# Minibinder variants against RuvC

The target is crossover junction endodeoxyribonuclease RuvC from Thiobacillus denitrificans.

Target sequence: MRILGIDPGLRLTGFGLIEQTGQKLAYVASGVVKSGEGSLPARLGILFGGINEVIATYRPDTCAVEIVFVNVNPQSTLLLGQARGAAICAAVSNDLTVAEYTALQIKQAVVGHGKAAKTQVQEMVKRLLALPIAPTADAADALACAITHAHGSRLGAQSTAGYRLKGGRLV

Starting binder: RDRDSPEYFLVKQDGRFYEVNVRSPGIYFFHPISEEEFRELLAADDFEEVEYEAFADLDAEEIYVFRRRR

All structures and binding effects described here are computed, and only experiments could confirm them.

## His31Glu, Ile33Leu and Asp57Pro

Glutamate in place of the binder's His31, leucine in place of Ile33 and proline in place of Asp57 are together predicted to be neutral. Position 31 loses its hydrogen bond to target Tyr27 and its packing against target Ala29, while position 33 stays peripheral. Pro57 trades a salt bridge with target Arg11 for contact with target Val32, so losses and gains may cancel. The starting binder remains the parent.

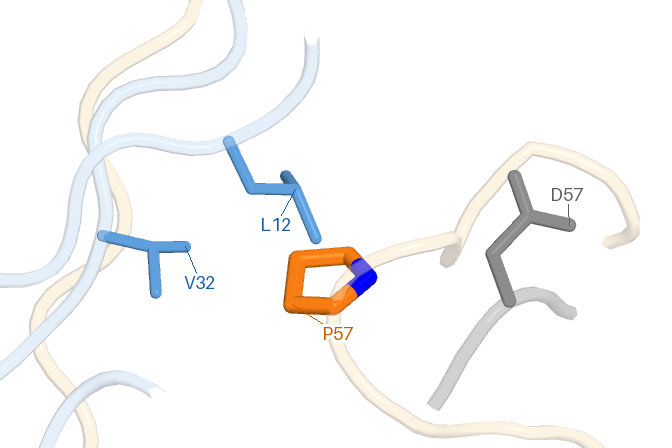
Proline (orange) in place of Asp57 (gray, overlaid from the old binder on the new pose), with target Leu12 and Val32 (blue). Here and below, any dashes link polar atoms that lie close in one sampled model; the text goes by what most predictions agree on, which may be fewer bonds.

## Ile33Glu

Glutamate in place of Ile33 leaves predicted affinity about the same and is not kept. Both residues only graze target Pro132 and Ile133, suggesting that this loop position has little hydrophobic contact to lose.

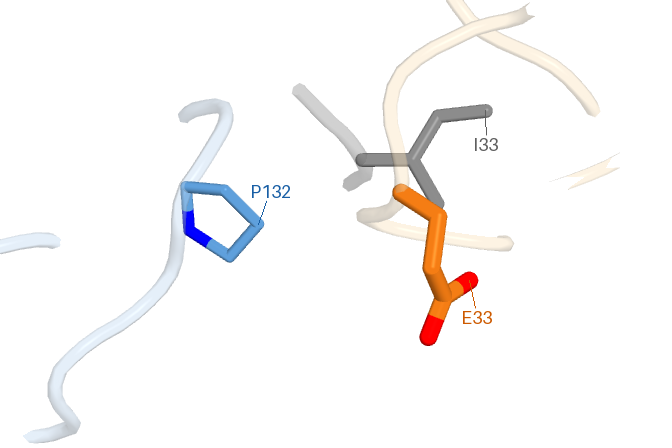
Glutamate in place of Ile33, with target Pro132.

## Phe30Tyr

With tyrosine in place of Phe30, computed binding holds steady and the parent stays. This third-strand residue keeps its backbone hydrogen bonds to target Tyr27 and Ser30, and either ring lies against target Val32 and Thr136. The added hydroxyl finds no partner on the target.

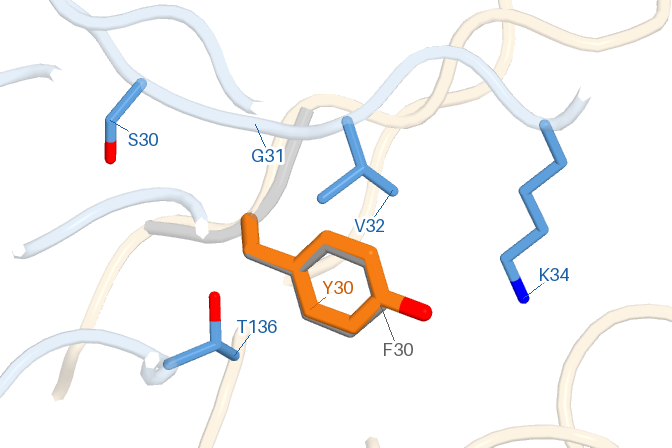
Tyrosine in place of Phe30, with target Ser30, Val32 and Thr136.

## Arg16Lys

Lysine in place of Arg16 is predicted to strengthen binding greatly. From the second strand, arginine rests against target Ile133, whereas lysine also reaches Ala134. Its slimmer tip may fit this target loop better, although contacts shift elsewhere too, including a new backbone hydrogen bond from binder Asp57 to target Arg11. This candidate becomes the parent.

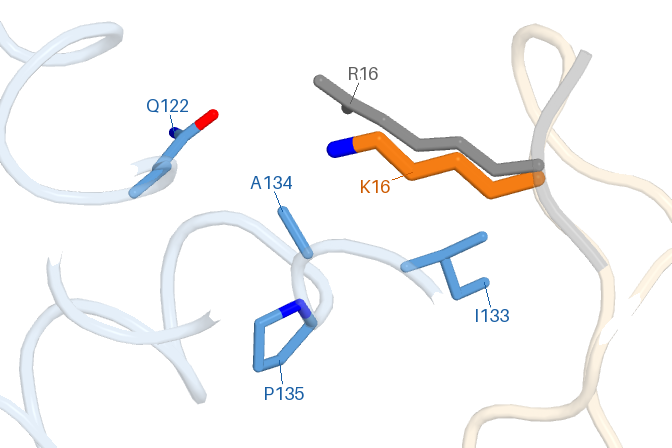
Lysine in place of Arg16, with target Ile133 and Ala134.

## Pro25Ile, Tyr28Ala and Asp57Gln

Predicted affinity decreases sharply with isoleucine in place of Pro25, alanine in place of Tyr28 and glutamine in place of Asp57. Ala28 keeps the backbone pairing with target Val32 but is too short to cover Val32 and Lys34. Gln57 loses the salt bridge to target Lys34 and the bond to target Arg11, while position 25 remains marginal. Either set of losses could matter, and none of the mutations is kept.

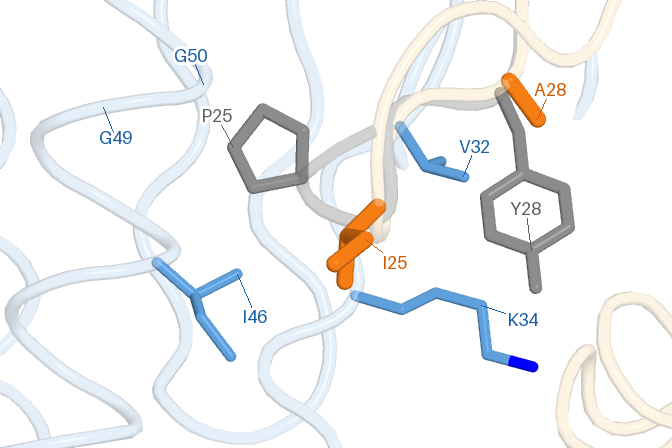
Alanine in place of Tyr28 and isoleucine in place of Pro25, with target Val32, Lys34 and Ile46.

## Phe29Arg

Arginine in place of Phe29 is predicted to be strongly deleterious and is dropped. The phenylalanine, on the third strand, sits against target Phe15, Val54 and Tyr58. Arginine offers only a hydrogen bond to that tyrosine, probably poor compensation for bringing a charge into a hydrophobic patch.

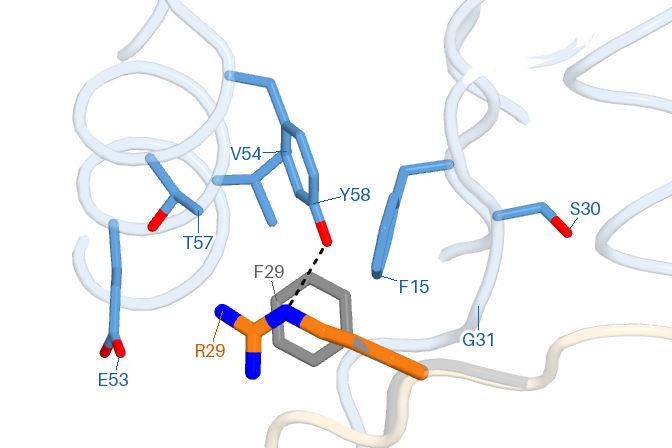
Arginine in place of Phe29, with target Phe15, Val54 and Tyr58.

## Arg23Pro

Computed binding goes down with proline in place of Arg23, so the parent stands. This loop arginine forms a salt bridge with Glu53 and a hydrogen bond with Thr57 of the target. Proline can make neither, which may account for the decline in this background.

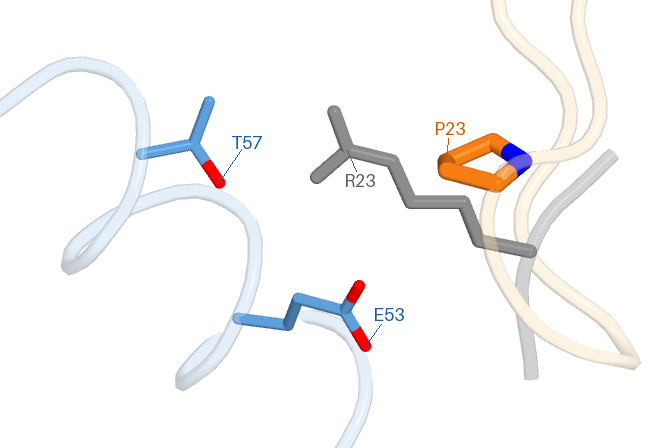
Proline in place of Arg23, with target Glu53 and Thr57.

## Ile33Arg

Arginine in place of Ile33 is predicted to weaken binding greatly and is discarded. Like isoleucine, it merely brushes target Pro132 and Ile133, so local contacts do not explain the result. Farther away, binder Asp57 loses contacts with target Arg11 and Lys34, hinting at an indirect effect.

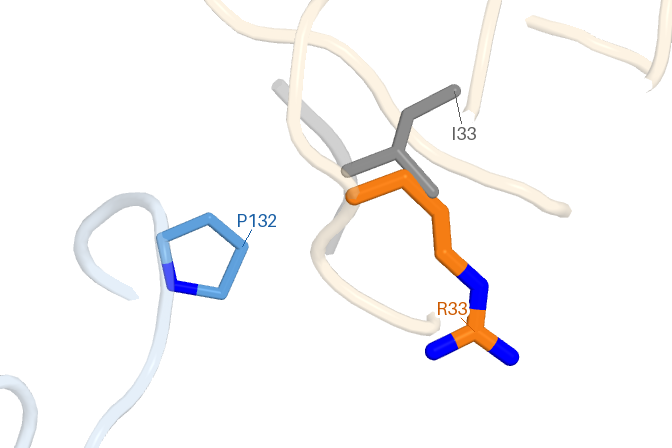
Arginine in place of Ile33, with target Pro132.

## Gln13Glu, Tyr18Arg and Phe30Ser

This candidate has glutamate in place of Gln13, arginine in place of Tyr18 and serine in place of Phe30, and its predicted affinity decreases. Position 18 stops packing against target Ile133. Ser30 still pairs with the target backbone but loses contacts with target Tyr27 and Thr136, and position 13 loses a faint touch on that threonine. Reduced aromatic packing is a plausible cause, though no mutation is isolated. The parent is retained.

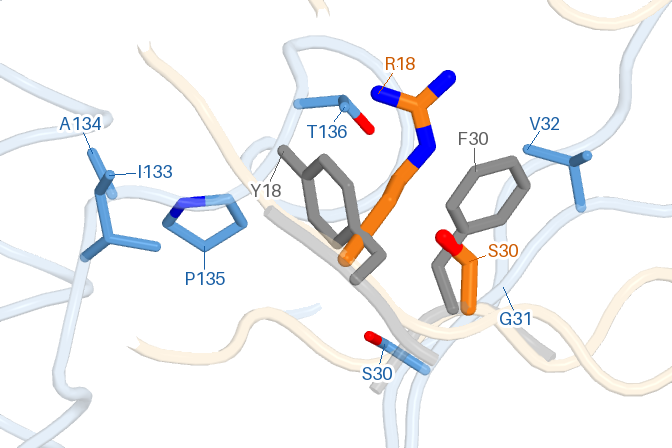
Serine in place of Phe30 and arginine in place of Tyr18, with target Ser30, Ile133 and Thr136.

## Phe17Tyr, Phe29Leu and Val50Glu

Tyrosine in place of Phe17, leucine in place of Phe29 and glutamate in place of Val50 are jointly predicted to be deleterious and are not kept. Positions 17 and 50 have little or no target contact before or after. Leu29 still meets target Phe15 and Tyr58 but misses Val54, so an underfilled patch is a likely, unproven explanation.

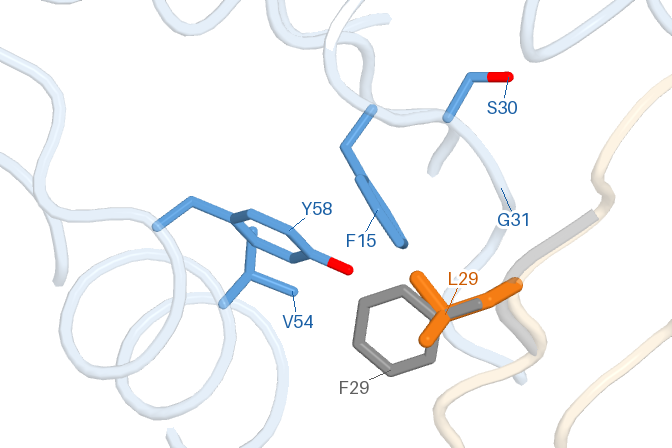
Leucine in place of Phe29, with target Phe15, Val54 and Tyr58.

## Lys16Trp, Ser34Met and Asp57Trp

With tryptophan in place of both Lys16 and Asp57, and methionine in place of Ser34, computed binding goes down steeply. Trp16 touches the same residues as lysine, Met34 settles against target Pro132, and Trp57 covers target Leu12, Val32 and Lys34. The extra hydrophobic contact may fail to repay the salt bridges lost by binder residues 57 and 23. The parent is unchanged.

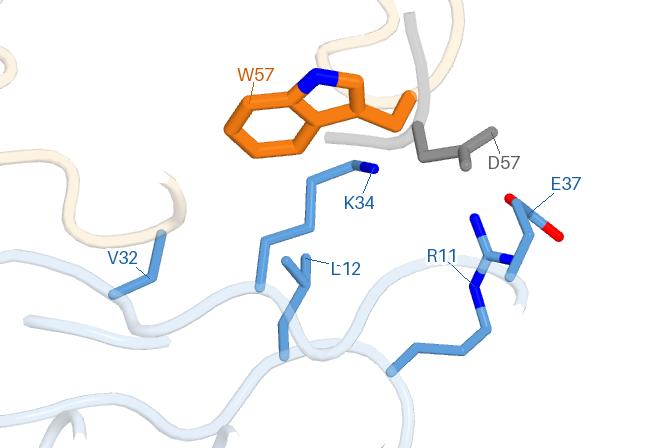
Tryptophan in place of Asp57, with target Leu12, Val32 and Lys34.

## Gly26Asn

Asparagine in place of Gly26 is predicted to be neutral, and glycine stays. This loop position keeps its backbone pairing with target Lys34, adds another hydrogen bond to that backbone and meets target Ile46. The cost of desolvating the amide may offset these gains.

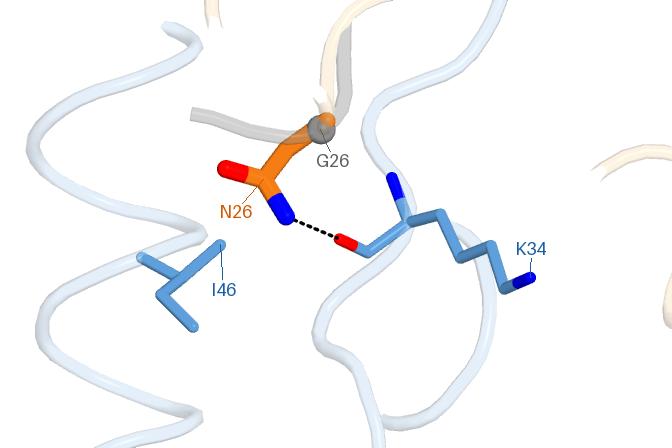
Asparagine in place of Gly26, with target Lys34 and Ile46.

## Lys16Leu

Leucine in place of Lys16 brings a large decrease in predicted affinity and is rejected. It retains contact with target Ile133 but not Ala134, and binder Arg23 and Asp57 lose polar contacts. A long side chain with a charged tip may suit this site better than a short, branched one.

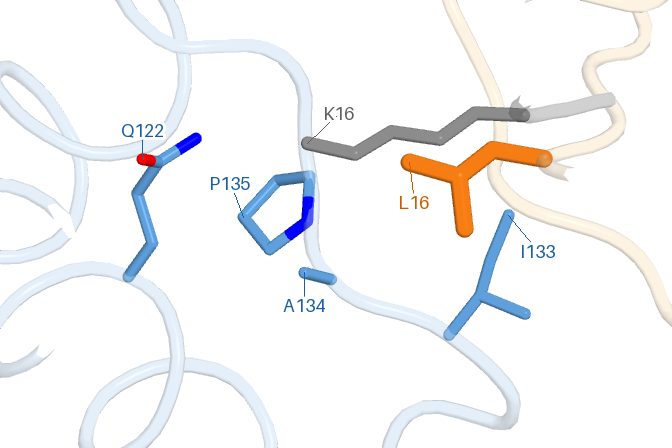
Leucine in place of Lys16, with target Ile133 and Ala134.

## Lys16Arg, Arg23Pro and His31Phe

Arginine in place of Lys16, proline in place of Arg23 and phenylalanine in place of His31 are together predicted to strengthen binding. Arg16 lies against target Ile133 and hydrogen bonds to the Ala134 backbone, while Pro23 again forfeits the bonds to target Glu53 and Thr57. Where histidine hardly reaches target Tyr27, Phe31 packs against both it and Ala29. Since the single-mutation comparisons favor Lys16 and Arg23, Phe31 may drive the gain, but it is never tested alone. All three pass into the new parent.

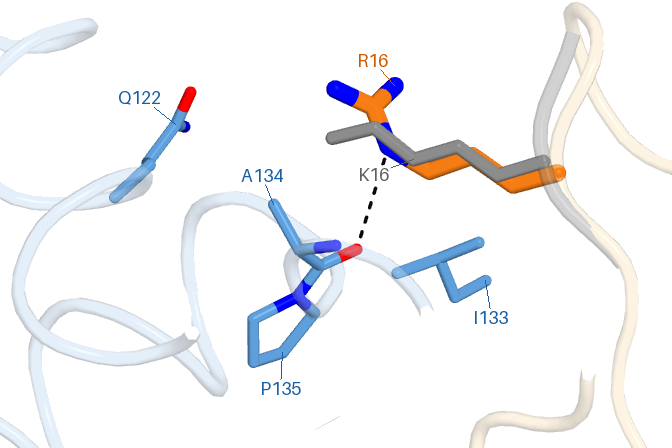
Arginine in place of Lys16, with target Ile133 and Ala134.

## Phe31Tyr

Computed binding is essentially unchanged by tyrosine in place of Phe31, so phenylalanine remains. The ring stays on target Ala29 and exchanges packing against target Tyr27 for a hydrogen bond to target Tyr58, apparently an even trade.

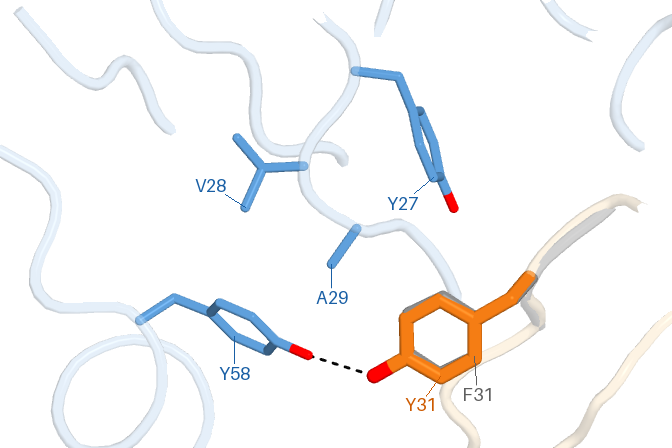
Tyrosine in place of Phe31, with target Tyr27, Ala29 and Tyr58.

## Tyr28Leu

Predicted affinity increases with leucine in place of Tyr28, and this candidate becomes the parent. Leucine preserves the backbone pairing with target Val32 and the packing against Val32 and Lys34. Its smaller size may let neighbors settle, as binder Ile27 regains target Phe15 and the backbone of binder Glu53 bonds to target Lys34.

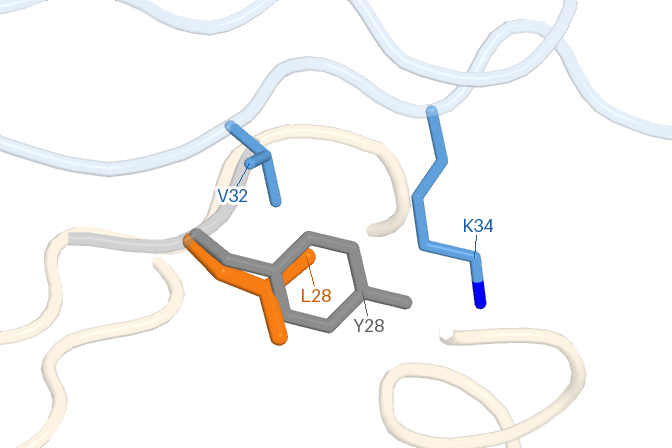
Leucine in place of Tyr28, with target Val32 and Lys34.

## Pro32Val

Valine in place of Pro32 is predicted to be highly deleterious and is not adopted. This third-strand position keeps target Ile133 but swaps target Tyr27 for target Pro132. Binder Tyr18, Ile27 and Phe31 also lose packing, suggesting that the rigid proline helps align the wider interface.

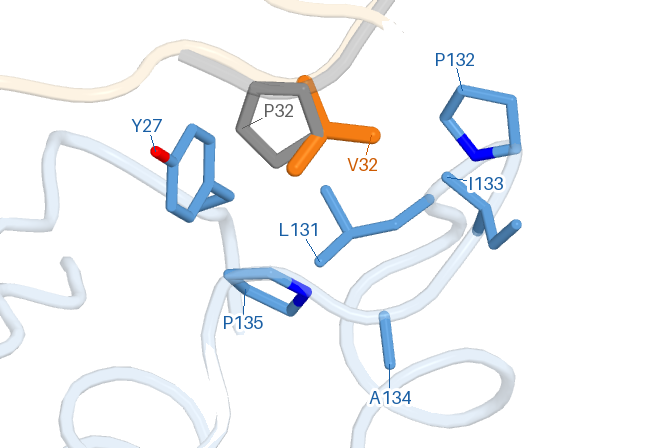
Valine in place of Pro32, with target Tyr27, Pro132 and Ile133.

## What the predictions favor

The best design overall differs from the start by Pro23, Leu28 and Phe31, and is predicted to bind far more strongly, with a confidently modelled interface.

Final binder: RDRDSPEYFLVKQDGRFYEVNVPSPGILFFFPISEEEFRELLAADDFEEVEYEAFADLDAEEIYVFRRRR

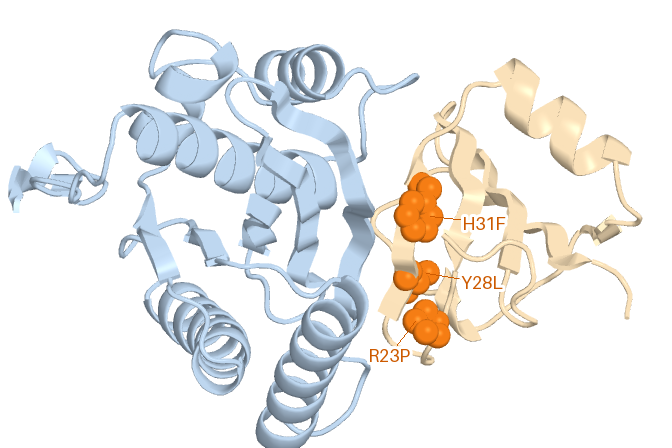
The final complex, with the target pale blue, the binder pale orange and side chains that differ from the start as orange spheres.

The predictions favor a binder whose backbone at positions 26, 28 and 30 pairs with target Lys34, Val32 and Ser30. Hydrophobic side chains line this stretch: Ile27 and Phe29 around target Phe15, leucine at 28 over target Val32, phenylalanine or tyrosine at 30 and 31, and proline at 32 against target Tyr27 and Ile133. The target loop around Ile133 is best served by Tyr18 and a long basic residue at 16, with lysine ahead in the only direct comparison with arginine. Binder Asp57 and Asp59 add polar contacts with target Arg11.

The predictions argue against arginine at 29 or 33, leucine at 16 and valine at 32. Combined mutations suggest, less firmly, avoiding alanine at 28, the loss of aromatic rings at 18, 29 and 30, and tryptophan in place of the charged residues at 16 and 57.